# Shaping an antibody against a MarR family regulator

The starting design is an antibody Fv that sits on a bacterial MarR family transcriptional regulator, mostly through its heavy-chain loops. All structures and binding effects described here are computed, not measured.

Target: MIDPVIQRLLEKAIDTPVKLHLLLMFHENARMDGTAHEIANRVCRDIWSVAQALDELVEDGVMGRSVSSKGDLRYRYAPQPENHEPIKRLIAGYDDPIERDLLQRLIRDLSTYAAYRRSSAWEYQIA

Starting design: VH: EVQLVESGGGLVQPGGSLRLSCAASGFTLGDYFMNWVRQAPGKGLEWVGEIKPEILNGTTHYAESVKGRFTISRDDSKNSLYLQMNSLKTEDTAVYYCAREARPLYSKNGFEYEEAPWGQGTTVTVSS VL: DIVMTQTPLSLSVTPGQPASISCKSSQSLLNSDSTNRLNWVLQKPGQSPQRLIYEASDRDSGVPDRFSGSGSGTDFTLKISRVEAEDVGVYYCMQDLTVLTFGQGTKLEIK

Here is the predicted structure of the unmutated complex.
């Protein structure tokens, strides 16, 4: 039912509701950057979950991270080319209410075991 | 060796149409935010509009003074940017520049490490 | 809608003397990363514009150190410590926080 290209992106990178929220916000505001604190305030979520999501999105080629002259970690939208088509399809699907509901349900299912998938025990199973 | 070269300017009557081109070389045009900027004779610089990178579906935004009359587009196969100008007015008389923002969207750094090049400009004269 | 206001609009300077140009924005240009999204652009006679300063105070490659930018938030200044004949042209401040908006320009002339 869901586009395999989109499904692969969700499983690889956009596997929690926080990450979807961040992707949507940054895609709409592609020039924006900020610290985890500033971004957490903008999405109205706790700083710890946002900071962890941002770092994982950097690892998965959706976000970029740099150190400012004051030593602060700053994040910005930096989708790597291999993610361009998957992201475009995800955003287009999210505009449709029916596809949006399906995407949200799949992400909730993925988030049920996201911590397990990123632990060393889970990583051994998928390697 | 990044270059932007505008073309297509000329003399046109009020109410007419004209299409400007901007040929890019040395970089992939669809990876960058691109802008059209104009300068009326003896006047300052005025932003005309932008087109976003291809991943952002090439979404465009326009200055209020040209909205509804001008259309920005991109042809990735020719690595070229276009400005379609319709319903031209005498106040549209200007030199038109295309300009690239310094950073491609996929760059992870927040630093301005690339130049922000402008083309040489092409002149549009709207006069009866 | 960010409005950029430059002063003065015209400046006549004896060679070797300093020059100062002010730019004020209707909204703060301070980005969330603590950088100011303010640029200074020079257009020399008969030439296309070229960027001199980005992030309020950082010089582009090849820009002489007699050019310095300062300011934060809504108030910005470009200074030329010793004006030379090659500095003649029109200076624009430009914000790139949202889209692009320019000040009116300051024409720098030599007395």

HC and LC mark the antibody's heavy and light chains, each numbered sequentially. HC Glu50 and Glu101 form salt bridges with target Arg31, while HC Phe33 rests against it. HC Glu54 pairs with target Lys88, HC Ile55 lies on target Pro79 and His84, and CDR-H3 reaches the strand carrying target Arg76 and Tyr77.

## 1. HC N57Y/S107Y

What do two tyrosines, N57Y in CDR-H2 and S107Y in CDR-H3, bring? The modelled interaction gets far weaker. HC Asn57 only grazes target Lys88, as HC Ser107 does target Arg76 and Ala78. The variant cannot be placed reliably. The rings may be too bulky, but neither can be blamed alone. The starting design remains the parent, the design that the next round edits.

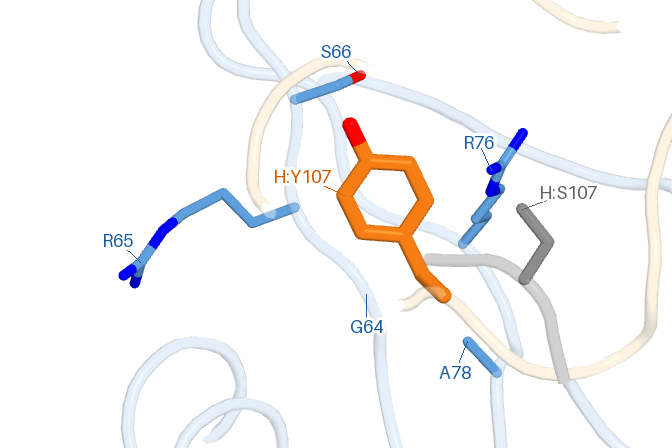
HC S107Y, with the old side chain gray, the new one orange, and target residues including Arg76 and Ala78 blue. Here and below, any dashes link polar atoms that lie close in one sampled model; some don't hold up in repeat predictions, and the text doesn't count them.

## 2. HC S107G/LC N31E

How does HC S107G fare alongside LC N31E in CDR-L1? The pair ranks better and becomes the parent. LC Asn31 skims target Asp33, whereas the glutamate lies against target Met32. Nearby, LC Thr35 gains a hydrogen bond to target Arg74. HC Gly107 brushes target Pro79 and Gln80 and may let its loop bend more easily, though the swaps' contributions cannot be separated.

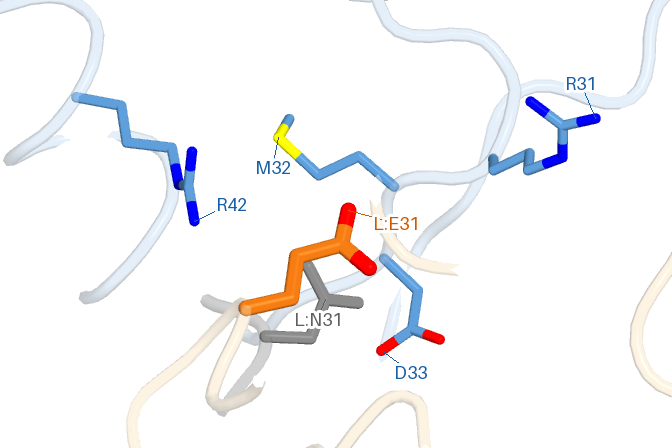
LC N31E near target Arg31, Met32 and Asp33, with the old binder overlaid on the new pose.

## 3. HC I55Y

Does an aromatic ring suit CDR-H2, as in I55Y? This variant is a far poorer predicted binder and is dropped. In the parent, HC Ile55 nestles among target Pro79, His84, Ile87 and Lys88. Tyrosine reaches target Tyr77 but leaves Ile87 and Lys88, and the antibody shifts. The patch seems to prefer a compact hydrophobic shape.

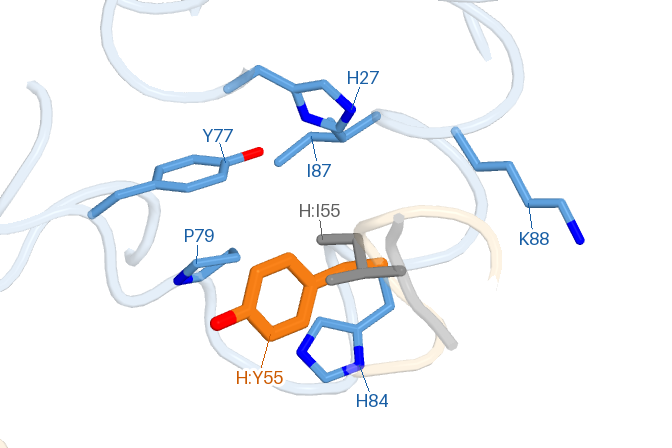
HC I55Y with target Tyr77, Pro79, His84, Ile87 and Lys88.

## 4. HC N57G

What happens when N57G removes a CDR-H2 side chain? The design ranks far worse, so the parent stays. Losing a glancing touch on target Lys88 hardly explains this, and the variant has no dependable pose to inspect. HC Asn57 may help hold the loop's shape.

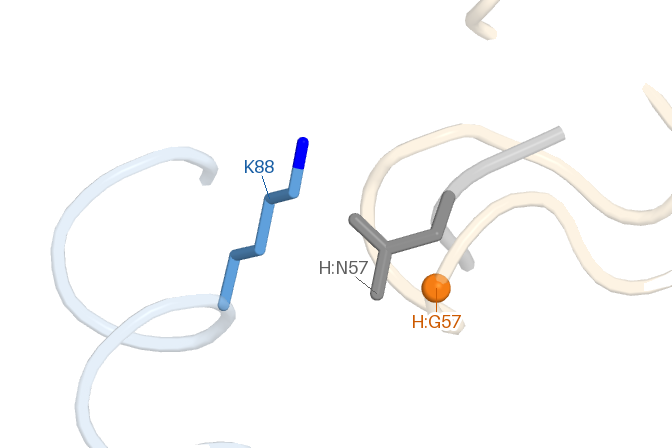
HC N57G beside target Lys88.

## 5. HC G110L

And when G110L adds a side chain to CDR-H3? The modelled interface deteriorates, and glycine is kept. Leucine preserves the backbone hydrogen bond to target Arg76 and adds packing against target Ala78. However, LC Glu31 leaves target Met32, and LC Asp33 loses a backbone hydrogen bond to target Glu38. These distant losses may outweigh the local gain.

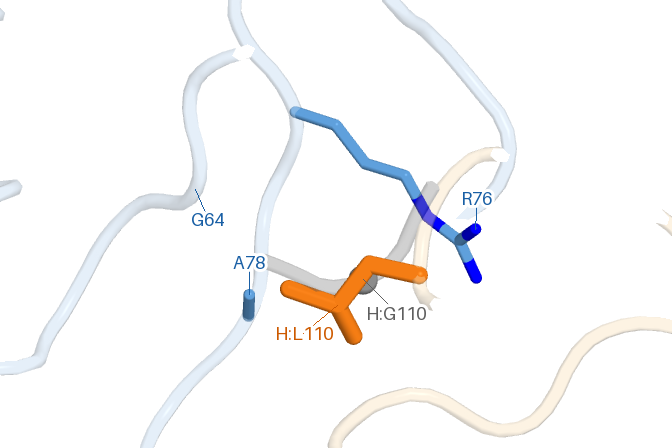
HC G110L with target Gly64, Arg76 and Ala78.

## 6. LC T35R

What does T35R's positive charge do in CDR-L1? Predicted binding is about the same, and the parent stands. LC Thr35 hydrogen-bonds to target Arg74. Arginine instead forms a salt bridge with target Asp33 while lying against the like-charged Arg74, so gain and cost plausibly cancel.

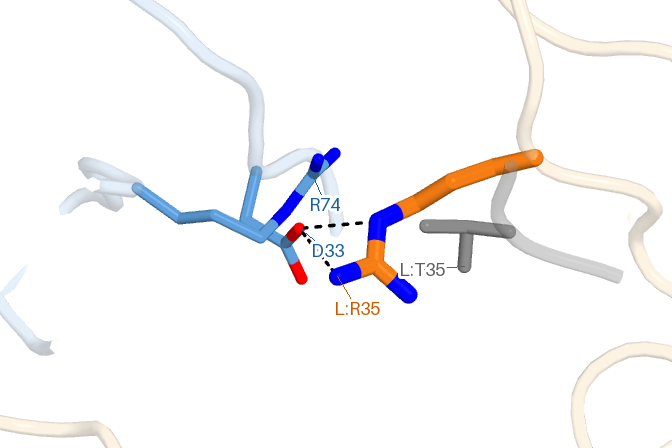
LC T35R beside target Asp33 and Arg74.

## 7. HC L105E

How does CDR-H3 take an acid, L105E? The variant is predicted to bind more weakly and is set aside. HC Leu105 rests on target Ala30 and Tyr77, a surface probably ill suited to a charge, and glutamate finds no lasting partner. The pose moves, and HC Phe111 loses contact with target Asp33 and Arg74.

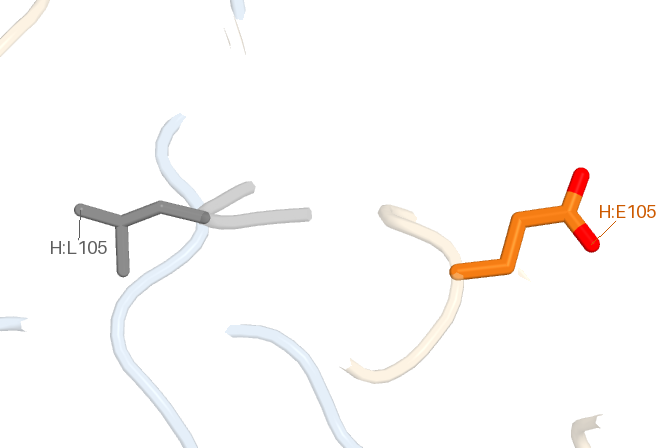
HC L105E, with the old binder overlaid on the new pose and no target residue near enough to draw.

## 8. HC N109S/F111S

What about two serines in CDR-H3, N109S/F111S? The modelled interaction gets much weaker, and neither is kept. HC Ser109 gains a hydrogen bond to the backbone of target Arg65, which asparagine only grazes. But HC Ser111 gives up the ring's broad coverage of the target strands, Gly64 to Ser66 and Arg74 to Arg76. That loss is a likely cause, although this round does not isolate it.

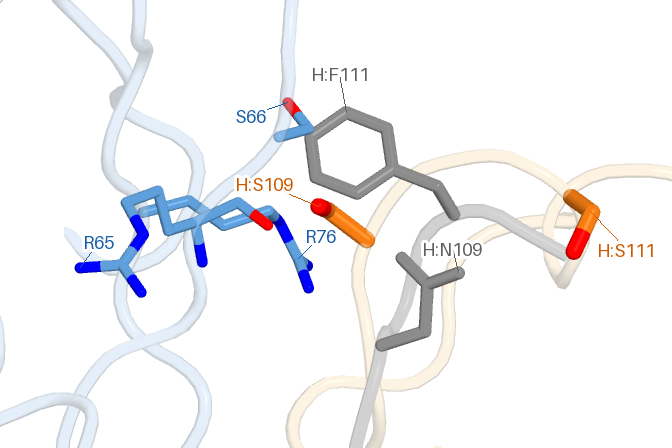
HC N109S/F111S near target Arg65, Ser66 and Arg76, with the old binder overlaid on the new pose.

## 9. HC Y106A

What follows when Y106A trims another CDR-H3 ring? The design is predicted to bind more tightly and becomes the parent. HC Tyr106 leans on target His84, while alanine just brushes it and Pro79. Elsewhere, HC Pro104 gains a backbone hydrogen bond to target Arg76, and LC Ser34 replaces LC Asp33 in bonding to target Glu38. Less bulk may let the loops settle.

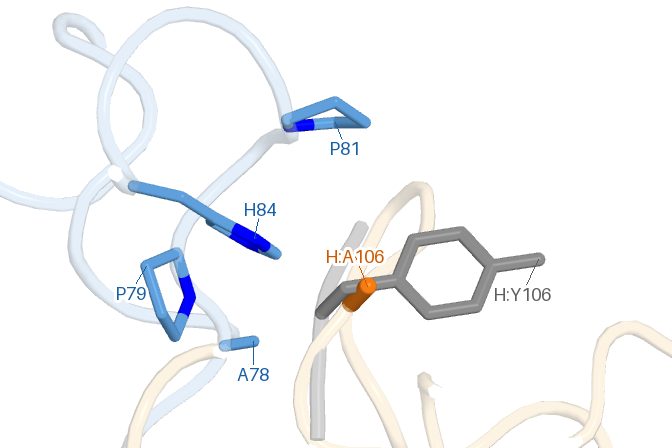
HC Y106A with target Ala78, Pro79, Pro81 and His84.

## 10. HC L105F/LC T98L

How do the larger hydrophobic residues of HC L105F/LC T98L perform? They rank far worse, leaving the parent unchanged. HC Phe105 loses leucine's hold on target Ala30 and Tyr77, and the antibody shifts. LC position 98, in CDR-L3, has no consistent contact before or after. A poor fit for the ring is plausible, but either swap could contribute.

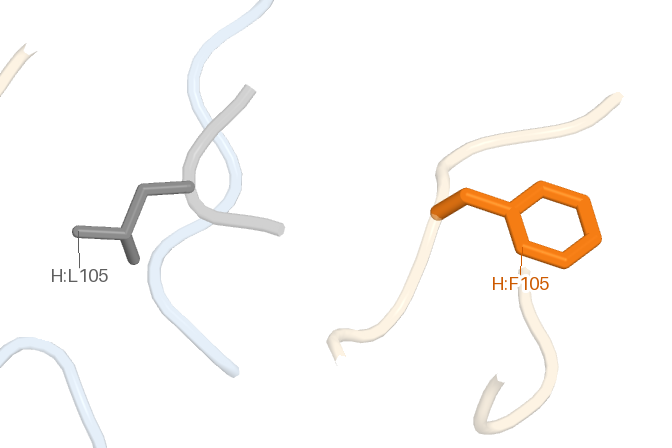
HC L105F, with the old binder overlaid on the new pose and no target residue within drawing range.

## 11. HC I55N

Does a polar residue of similar size, I55N, suit CDR-H2? The modelled interface deteriorates sharply, so isoleucine stays. Its packing against target Pro79, His84, Ile87 and Lys88 gives way to an uncertain placement of the antibody. Together with round 3, this suggests that both shape and hydrophobicity matter here.

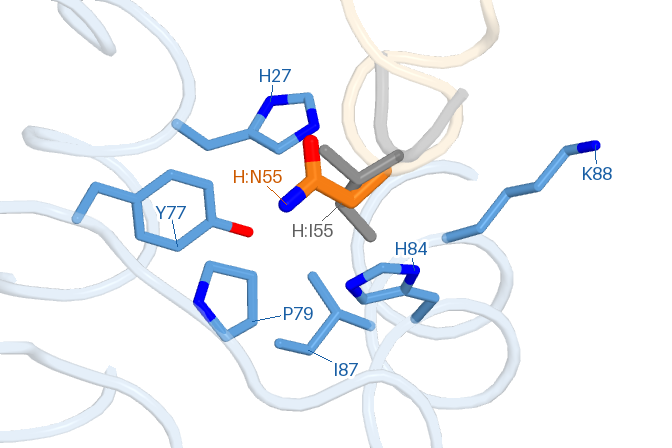
HC I55N with target Pro79, His84, Ile87 and Lys88.

## 12. HC F33V

What comes of shrinking a CDR-H1 residue with F33V? The result is a much poorer predicted binder and is discarded. HC Phe33 lies against target Arg31, whereas the valine variant yields no trustworthy pose. Valine probably lacks the reach and flat face to support that arginine.

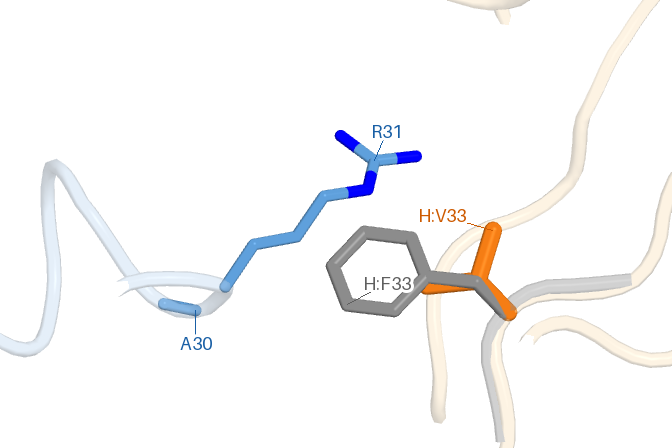
HC F33V near target Ala30 and Arg31, with the variant overlaid on the earlier design's pose.

## 13. HC R103F

What if R103F trades a CDR-H3 charge for a ring? The modelled interface improves, making this the parent. HC Arg103 forms a salt bridge with target Asp33 but presses against the positive target Arg76. Phenylalanine keeps that packing without the repulsion, which apparently repays the lost bridge. HC Asn109 and Phe111 also gain backbone hydrogen bonds with target Arg65 and Ser66, respectively.

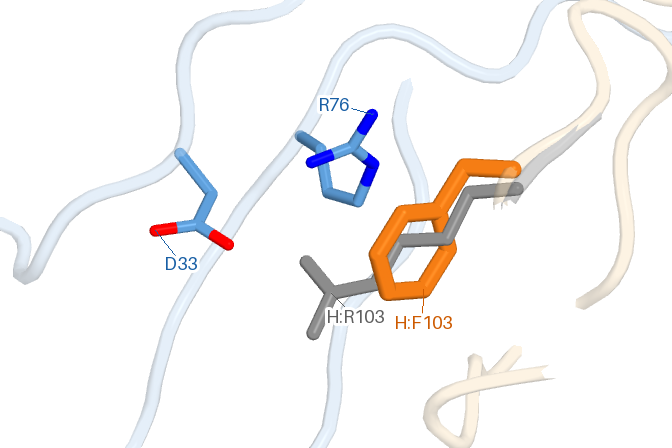
HC R103F beside target Asp33 and Arg76.

## 14. HC E114S

Does removing a CDR-H3 acid with E114S matter? The ranking is essentially unchanged, and the parent is retained. Neither glutamate nor serine engages the target consistently, which probably explains the indifference.

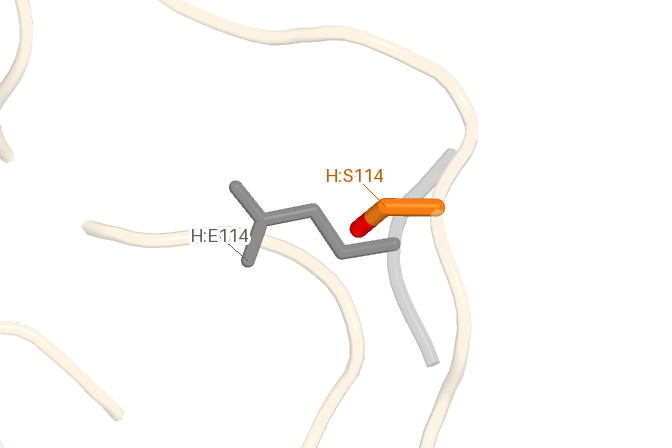
HC E114S, with no target residue close enough to show.

## What the target asks of a binder

The best design comes from round 13. It carries HC R103F/Y106A/S107G and LC N31E, ranks far better than the start, and has a confidently predicted interface.

Final design: VH: EVQLVESGGGLVQPGGSLRLSCAASGFTLGDYFMNWVRQAPGKGLEWVGEIKPEILNGTTHYAESVKGRFTISRDDSKNSLYLQMNSLKTEDTAVYYCAREAFPLAGKNGFEYEEAPWGQGTTVTVSS VL: DIVMTQTPLSLSVTPGQPASISCKSSQSLLESDSTNRLNWVLQKPGQSPQRLIYEASDRDSGVPDRFSGSGSGTDFTLKISRVEAEDVGVYYCMQDLTVLTFGQGTKLEIK

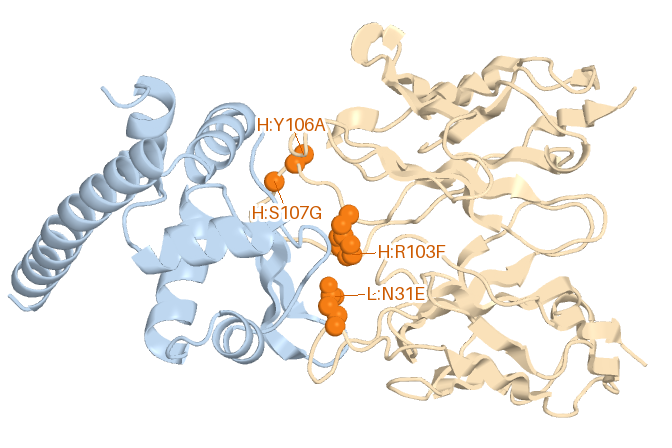
The final complex, with the target pale blue, the binder pale orange, and side chains that differ from the start as orange spheres.

The predictions favor an aromatic ring at HC 33 against target Arg31, a compact hydrophobe at HC 55 among target Pro79, His84 and Ile87, and leucine at HC 105 on target Ala30 and Tyr77. Along the target's strands, they favor phenylalanines at HC 103 and 111, with small residues at HC 106 and 110. The best model also has HC Gly107 bonding backbone to backbone with the target, LC Glu31 on target Met32, and salt bridges from HC Glu50, Glu54 and Glu101, though none of these is tested alone.

The predictions argue against a positive charge at HC 103 beside target Arg76, polar or aromatic replacements at HC 55 and 105, and giving up HC Asn57, however slight its contact looks.